Q: What chemical problem does this site on the nitrogen regulatory protein pose for a minibinder?

A: The site spans helices, loops and strands, mixing nonpolar side chains with charged and polar ones. A binder has to cover the greasy parts while replacing the water it strips from the polar ones. All structures and binding outcomes here come from computation, not measurement.

Q: These are the sequences.

Target: MTDTSLTIENILAPELTLCRVPASSKKRVMETIAEQIQQHDALLSDTQIFTNLVARERLGSTGIGQGIAIPHCRLEGLDHVVGVLLTLEEGVAFDAIDNQPVDLVFTLIVPKEATSEHLELLSQLAEKFNERAFCDQLRQCTDAGSLYRRMTAETS

Starting binder, our first reference: QNFLYLLMQVAKLQFKDFIYEIEELLENEEVDEEEIEEEVEEFEKFLFKLFVKFFKKNGGSIEEAEYYFDLFIEYFWEELNQ

A model of the two together, with the target as the first chain:
Amino acid sequence: MTDTSLTIENILAPELTLCRVPASSKKRVMETIAEQIQQHDALLSDTQIFTNLVARERLGSTGIGQGIAIPHCRLEGLDHVVGVLLTLEEGVAFDAIDNQPVDLVFTLIVPKEATSEHLELLSQLAEKFNERAFCDQLRQCTDAGSLYRRMTAETS
Amino acid sequence: QNFLYLLMQVAKLQFKDFIYEIEELLENEEVDEEEIEEEVEEFEKFLFKLFVKFFKKNGGSIEEAEYYFDLFIEYFWEELNQ
């Protein structure tokens, strides 16, 4: 039995949406993500989040091409999925297979006990990012509020 | 064309995550072989549905989705056995 009501829109909070972040390396991007999650929920360890993101990334880059990366990892002590959306001020090398720098990043942190939730969310992200116009709209946002609203807007 | 590239890359992420999870289960000797087979079947069914969904949304056919899904699955299971 899977939780099919779990959606990208429901796991993203405005405080975990960052626009035109000035990070200039893959490591700094992951540190920024971890720091923002800890600021949002101080019971979570930014050091552990960063460590787990790096560990997953070493299994193979999460840069899926066309300037997009989907870092993800499991975290002990977490009881719900956490999403972080960010755009970068400038593209960053992410070892993506197409060798293009990444400027659009969606991060998924899942509970250690979860088995299928991140797979469903990866599928939803693939559907959203398959729309090039949508990705360009996200990249054109100049503030976090606009970025959050664009990502969570209902499409008809 | 472009949707196929994205589909393949996301499917690759999902496959790597699944394999890592299966390897963790195998290290737990309490896991039944039939449970592993069920997990594999469910994962492949999930992934096939994703291929069909992407092809349909992008003007492709179910037959094309099946073709590329079979190639993907064959390639990655073969790579795992090396």
């Amino acid at each position: 039995m899977t939780d099919t009501s779990l959606t990208i829109e429901n796991i993203l909070a405005p405080e975990l949406t960052l626009c035109r972040v000035p990070a200039s390396s893959k490591k700094r991007v992951m540190e920024t993500i971890a720091e923002q999650i800890q600021q949002h929920d101080a019971l979570l360890s930014d050091t552990q989040i960063f460590t787990n993101l790096v560990a997953r990334e070493r299994l193979g880059s999460t840069g899926i091409g066309q300037g997009i990366a989907i870092p993800h990892c499991r975290l002990e002590g977490l009881d719900h999925v956490v999403g972080v959306l960010l755009t970068l001020e400038e593209g960053v090398a992410f070892d993506a297979i197409d060798n293009q720098p990444v400027d659009l990043v969606f991060t998924l942190i899942v509970p250690k006990e979860a088995t299928s939730e991140h797979l469903e969310l990866l599928s939803q992200l693939a559907e959203k990012f398959n729309e090039r116009a949508f990705c360009d709209q996200l990249r054109q946002c100049t503030d976090a509020g606009s970025l959050y609203r664009r990502m969570t807007a209902e499409t008809s | 064309q472009n949707f196929l590239y994205l589909l393949m890359q996301v499917a690759k992420l999902q496959f790597k995550d699944f394999i890592y999870e299966i390897e963790e289960l195998l290290e737990n000797e309490e896991v039944d072989e039939e449970e592993i087979e069920e997990e594999v079947e469910e994962f492949e069914k999930f992934l096939f549905k994703l291929f069909v969904k992407f092809f349909k949304k992008n003007g492709g056919s179910i037959e094309e989705a099946e073709y590329y899904f079979d190639l993907f699955i064959e390639y990655f299971w073969e790579e795992l056995n090396q």

The first round makes Asn2Arg in the binder's first helix, where the asparagine only grazes target Gln66. Is binding predicted to suffer?

A: No, it is predicted to improve. Arg2 hydrogen-bonds to target Gln66 and the backbone of Phe129 and Asn130, and lies against Arg132. Its reach and hydrogen-bond donors probably outweigh the nearby like charge. This variant becomes the reference.

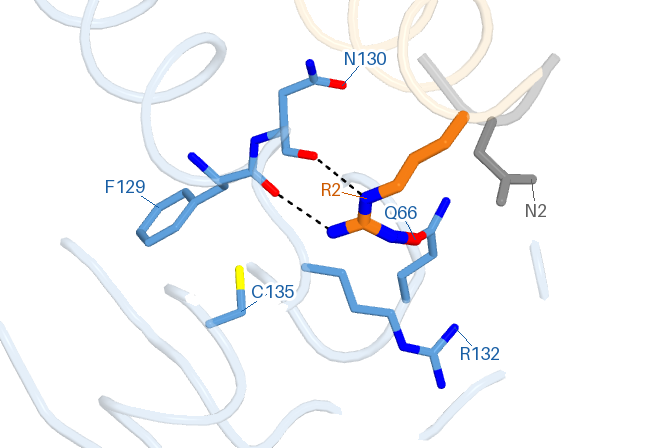
Asn2Arg, with the old side chain gray, the new one orange, and target residues including Gln66, Phe129, Asn130 and Arg132 blue. In every panel, a dashed line is a polar contact in that particular model; the text goes by what most predictions agree on, which may be fewer bonds.

Q: Gln9Ala shortens a first-helix residue resting on target Ile64. I need a binder at least as good as the reference. Does this clear the bar?

A: Yes, and in the prediction surpasses it. Ala9 touches target Ile64 and Ile97, while binder Tyr5 loses its hold on Gly65 and Ile97. A methyl group plausibly suits these isoleucines better than a polar amide. It carries forward.

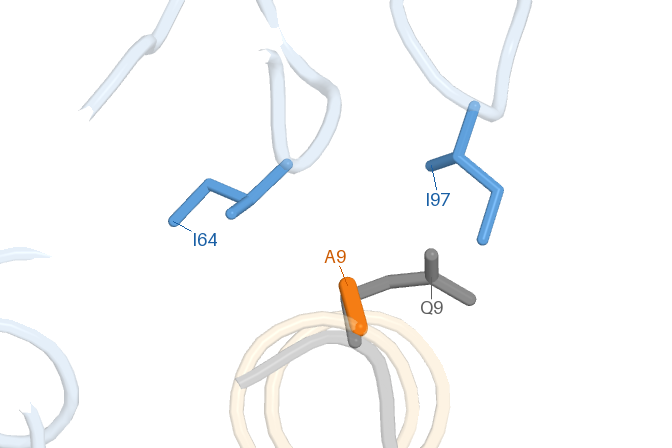
Gln9Ala beside target Ile64 and Ile97.

Q: Tyr5Gln, Glu21Ile and Lys57Gln come together. In the first helix, Tyr5 now has no steady partner and Glu21 pairs with target Arg74; in the second, Lys57 brushes target Glu127. Any binding penalty?

A: None; the model gives a bonus. Ile21 sits on target Thr115, and binder Glu24 picks up salt bridges to Arg74 and Lys112. Both glutamines make only glancing contact. The new charge pairing may help, but no single substitution can be credited. All three enter the reference.

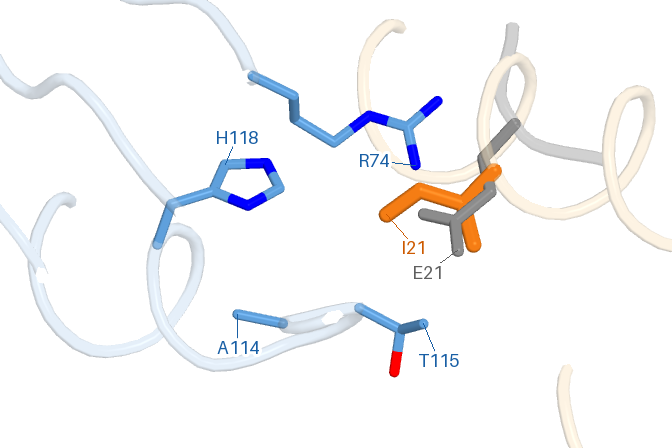
Glu21Ile near target Arg74, Thr115 and His118.

Q: Leu6Gln replaces a first-helix leucine lying against target Ile64 and Asn130. Is this variant a stronger binder?

A: No, it is predicted to be weaker. Gln6 still meets Ile64 and hydrogen-bonds to Asn130, but binder Val10 loses target Leu122 and binder Leu13 loses Ile64. An amide seems to unsettle this nonpolar cluster. The reference stays.

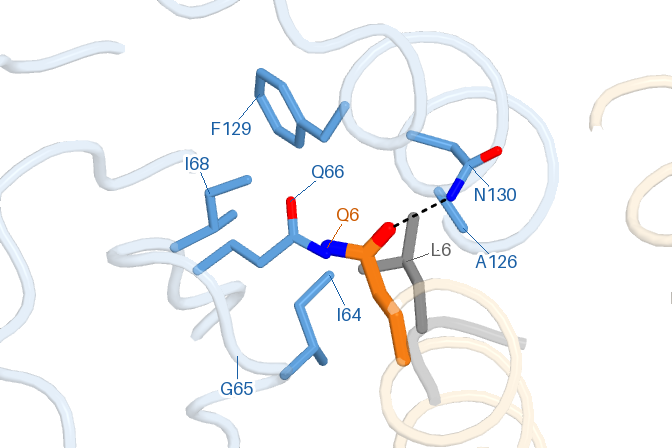
Leu6Gln among target Ile64, Ala126, Phe129 and Asn130.

Q: Binder Asp17, midway along the first helix, forms a salt bridge with target Arg56 and hydrogen bonds with His72 and His118. Does Asp17Asn impair binding?

A: Yes, predicted binding is severely impaired. Asn17 hydrogen-bonds to Arg56 and His72, but the salt bridge and the His118 bond disappear. Since the shape hardly changes, the negative charge is probably what this pocket needs. Asp17 stays.

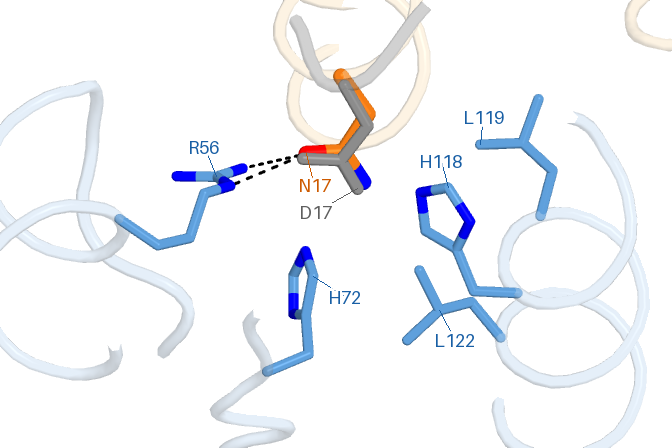
Asp17Asn with target Arg56, His72 and His118.

Q: Leu50His changes a second-helix residue that leans on target Ser123. Does it measure up to the reference?

A: Yes, it is predicted to match it. His50 keeps the contact and adds a hydrogen bond to Ser123, which may only repay the cost of shedding water. Without a gain, it is not adopted.

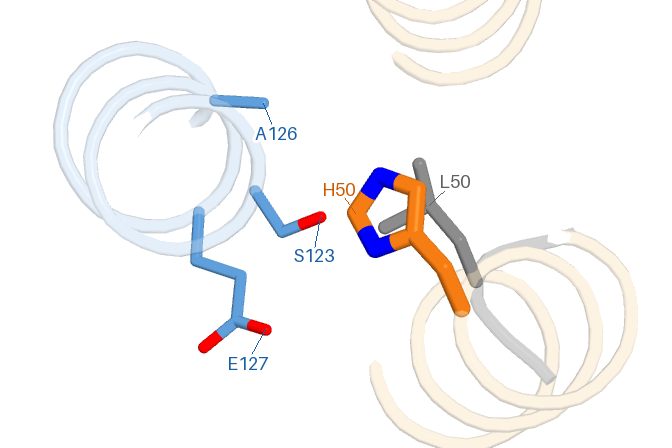
Leu50His near target Ser123, Ala126 and Glu127.

Q: Leu6Gln is now paired with Phe46His. Leu6 touches target Ile64 and Asn130, and Phe46, in the second helix, covers target Leu119 and Glu120. Is there a cost?

A: Yes, a predicted penalty. Gln6 retains Ile64, and His46 retains Leu119 while hydrogen-bonding to target Ser123. Binder Val10 and Leu13 again lose nonpolar contacts. Leu6Gln was unfavorable alone, so the histidine's share is unclear. Neither is kept.

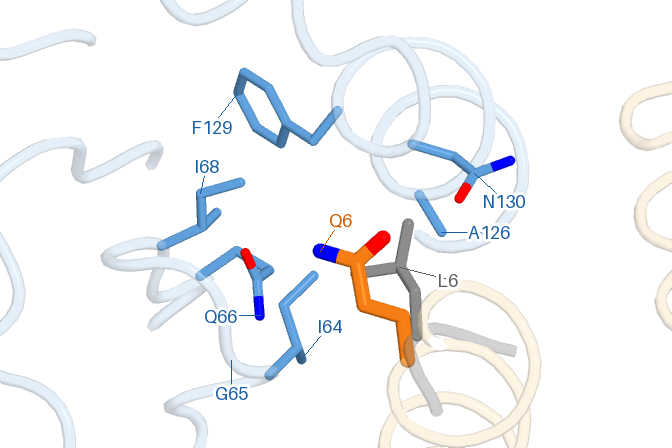
Leu6Gln, from the paired substitution, with target Ile64, Ala126 and Asn130.

Q: Take Leu13Phe, Ile21Leu and Leu50Pro together. Leu13, in the first helix, nestles against target Thr62, Ile64 and His72; Ile21 touches Thr115, and Leu50 touches Ser123. Does the variant bind more strongly?

A: No, it is predicted to be far weaker, and the model cannot place it reliably, so there are no contacts to interpret. Proline could disrupt the second helix, or phenylalanine could crowd its site, but the effects cannot be separated. The reference stands.

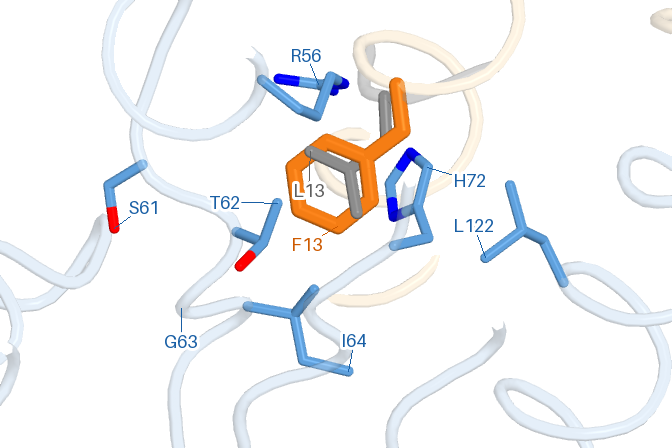
Leu13Phe with target Thr62, Ile64, His72 and Leu122.

Q: Binder Phe3, near the start of the first helix, just skims target Asn130. Does Phe3His harm binding?

A: Yes, computed binding declines. His3 skims Asn130 in the same way, so the contacts do not explain the loss. Phe3 remains.

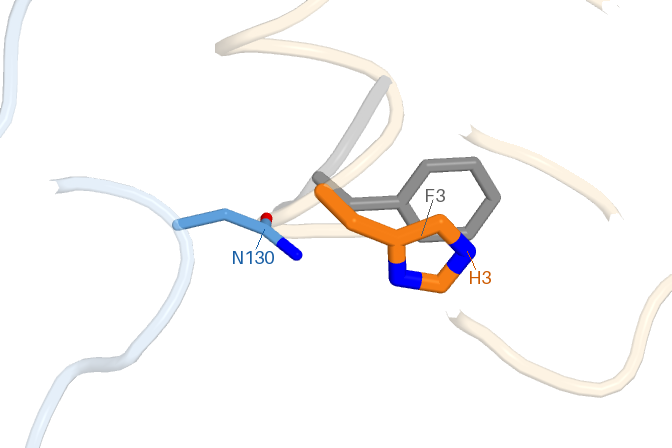
Phe3His beside target Asn130.

Q: Asp17Met comes with Leu50Ala. Asp17 engages target Arg56, His72 and His118, while Leu50 rests on Ser123. Is the pair at least as good as the reference?

A: No, it is predicted to fall far short. Met17 lies against target His72, Leu119 and Leu122 without the aspartate's polar bonds, and Ala50 scarcely reaches Ser123. Losing the charge is the likely main cause, given Asp17Asn, though the alanine may contribute. Both are dropped.

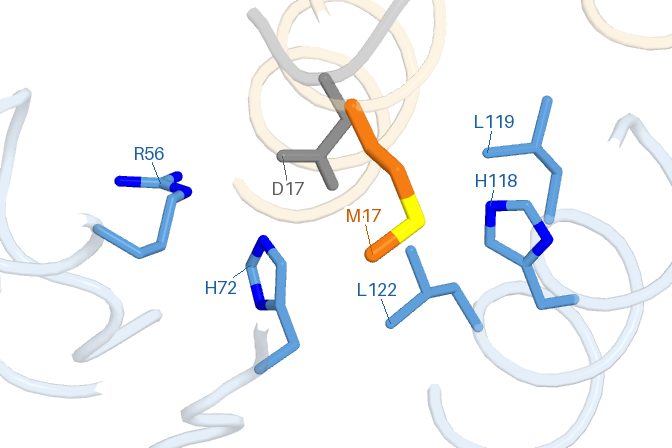
Asp17Met among target Arg56, His72, His118, Leu119 and Leu122.

Q: Ile21Asp puts an acid where the binder meets target Thr115. Any penalty?

A: None is predicted, and no bonus either. Asp21 forms a salt bridge with target Arg74, while binder Glu24 loses its bridges to Arg74 and Lys112. This looks like one charge pairing traded for another. Ile21 stays.

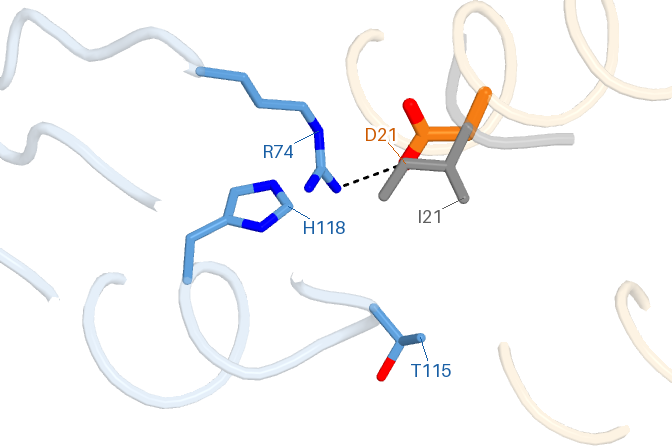
Ile21Asp near target Arg74, Thr115 and His118.

Q: Phe54Asn and Asn58Tyr both alter the second helix. Phe54 spreads over target Ala126, Glu127 and Asn130, and Asn58 hydrogen-bonds to Asn130. Is this a stronger binder?

A: No, a much weaker one in the model. Tyr58 hydrogen-bonds to target Asn130 and Glu131, but Asn54 finds no stable partner. Binder Leu50 and Lys53 also lose packing against the target helix. Removing the broad ring may loosen this stretch, although neither substitution is tested alone. The reference is unchanged.

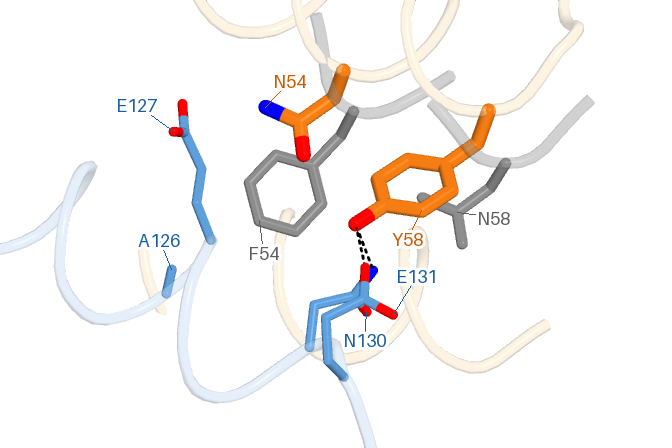
Phe54Asn and Asn58Tyr facing target Ala126, Glu127, Asn130 and Glu131.

Q: Phe46Tyr adds a hydroxyl to the binder ring covering target Leu119 and Glu120. Does that impair binding?

A: Yes, according to the prediction. Tyr46 hydrogen-bonds to target Ser123 and the Leu119 backbone and still touches Leu119, but gives up Glu120. Accommodating a polar group may cost more than the bonds return. Phe46 is retained.

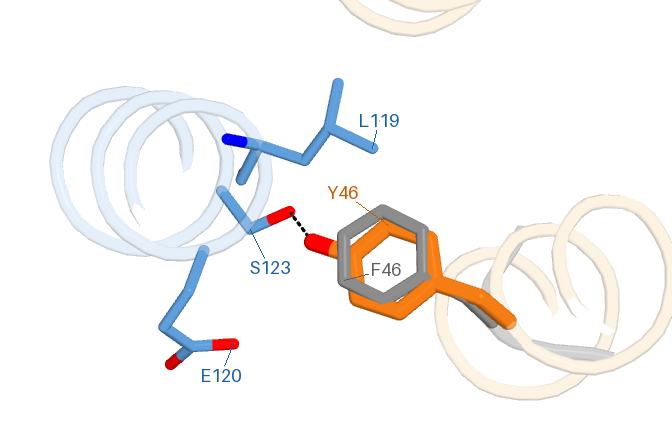
Phe46Tyr with target Leu119, Glu120 and Ser123.

Q: Leu6Ile and Lys16Ile both fall in the first helix. Leu6 contacts target Ile64 and Asn130, and Lys16 hydrogen-bonds to the backbone of target Leu59. Does this variant clear the bar?

A: Yes, it is predicted to exceed it. Ile6 settles on target Ala126, and Ile16 lies against Arg56 and Leu59. Position 6 stays nonpolar, while position 16 sheds a positive charge near an arginine and gains packing. Either could account for the improvement, and both join the reference.

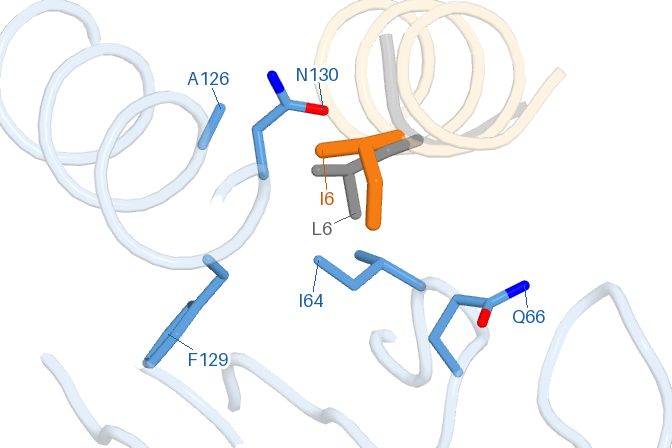
Leu6Ile among target Ile64, Ala126, Phe129 and Asn130.

Q: Consider Tyr20Glu, Lys53Arg and Ile73Met. Tyr20, in the first helix, rests on target Leu59; Lys53, in the second, pairs with target Glu127; Ile73, in the third, has no steady target contact. Is there a binding cost?

A: The model shows neither cost nor gain. Arg53 preserves the salt bridge, Glu20 only brushes Leu59 and target Arg74, and Met73 makes no lasting contact. The preserved charge pair may help explain the tie, though opposing effects could cancel. None carries forward.

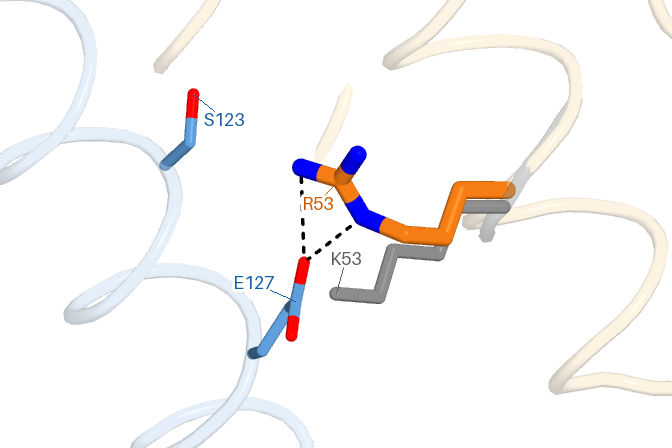
Lys53Arg near target Ser123 and Glu127.

Q: Leu13Ile comes with Leu80Ala. Leu13 touches target Thr62, Ile64 and His72, while Leu80, in the third helix, has no regular target partner. Is binding stronger?

A: No, it is expected to be about the same. Ile13 keeps Thr62 and loses the other contacts, but its backbone hydrogen-bonds to target Arg56, perhaps compensating. Ala80 stays off the interface. The reference holds.

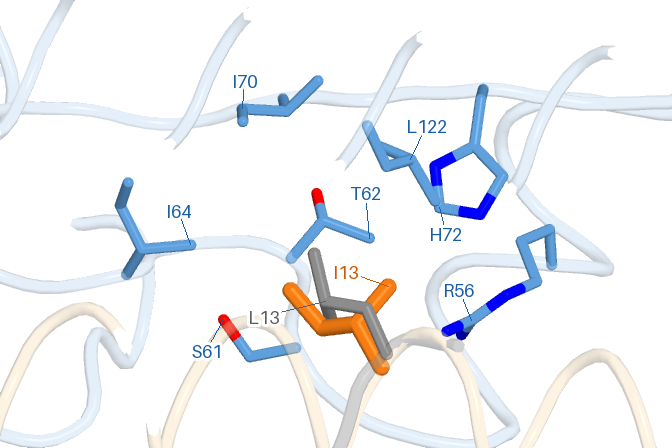
Leu13Ile, from the paired substitution, with target Arg56, Thr62, Ile64 and His72.

Q: Does Leu13Ile alone, replacing that same leucine against target Thr62, Ile64 and His72, impair binding?

A: No, predicted binding is left intact. The Thr62 contact and the backbone bond to Arg56 recur, and binder Ile6 gains target Asn130. Either aliphatic isomer seems acceptable, which also suggests Leu80Ala had little effect. Leu13 stays.

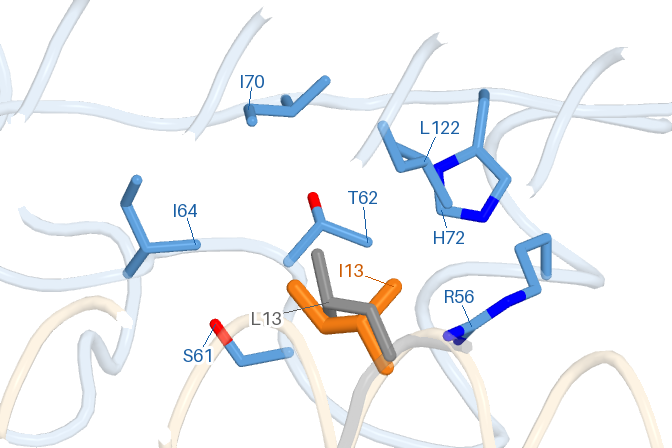
Leu13Ile alone, with target Arg56, Thr62, Ile64 and His72.

Q: Which design is best overall?

A: The reference carrying Asn2Arg, Tyr5Gln, Leu6Ile, Gln9Ala, Lys16Ile, Glu21Ile and Lys57Gln. It is predicted to bind far better than the start, with a confidently modelled interface.

Its sequence is: QRFLQILMAVAKLQFIDFIYIIEELLENEEVDEEEIEEEVEEFEKFLFKLFVKFFKQNGGSIEEAEYYFDLFIEYFWEELNQ

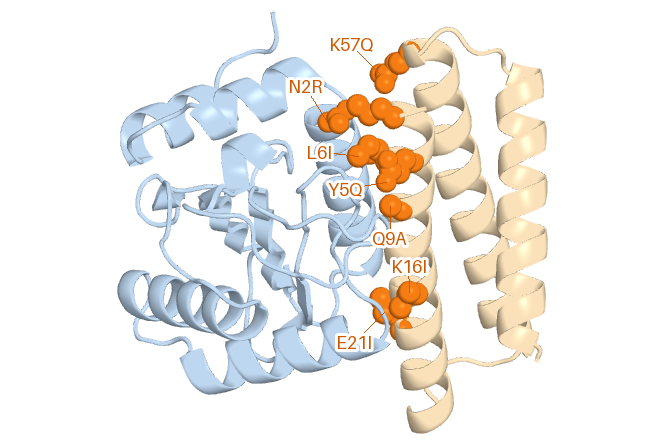
The final complex, with the target pale blue, the binder pale orange and side chains that differ from the start shown as orange spheres.

Q: What does this target want from a binder?

A: Along the binder's first helix, the predictions favor a carboxylate at position 17 for target Arg56, His72 and His118, and an arginine at position 2 reaching the backbone of Phe129 and Asn130. Between them, they favor nonpolar side chains facing the patch around target Ile64, Leu122 and Ala126: alanine at 9 and leucine or isoleucine at 6 and 13. Binder Val10 and Gln14, the latter bonding to target Leu119 and Ser123, also contribute contacts but are never varied. Isoleucine at 16 is supported only in combination, and an acid at either 21 or 24 can serve target Arg74.

On the second helix, the predictions favor phenylalanine at 46 and probably at 54, with lysine or arginine at 53 facing target Glu127. Position 50 accepts leucine or histidine. They argue against neutralizing Asp17, placing glutamine at 6 or histidine at 3, and adding a hydroxyl at 46; proline within the helix is suspect too. An extra hydrogen bond alone does not ensure better predicted binding, particularly when it comes at the expense of nonpolar packing.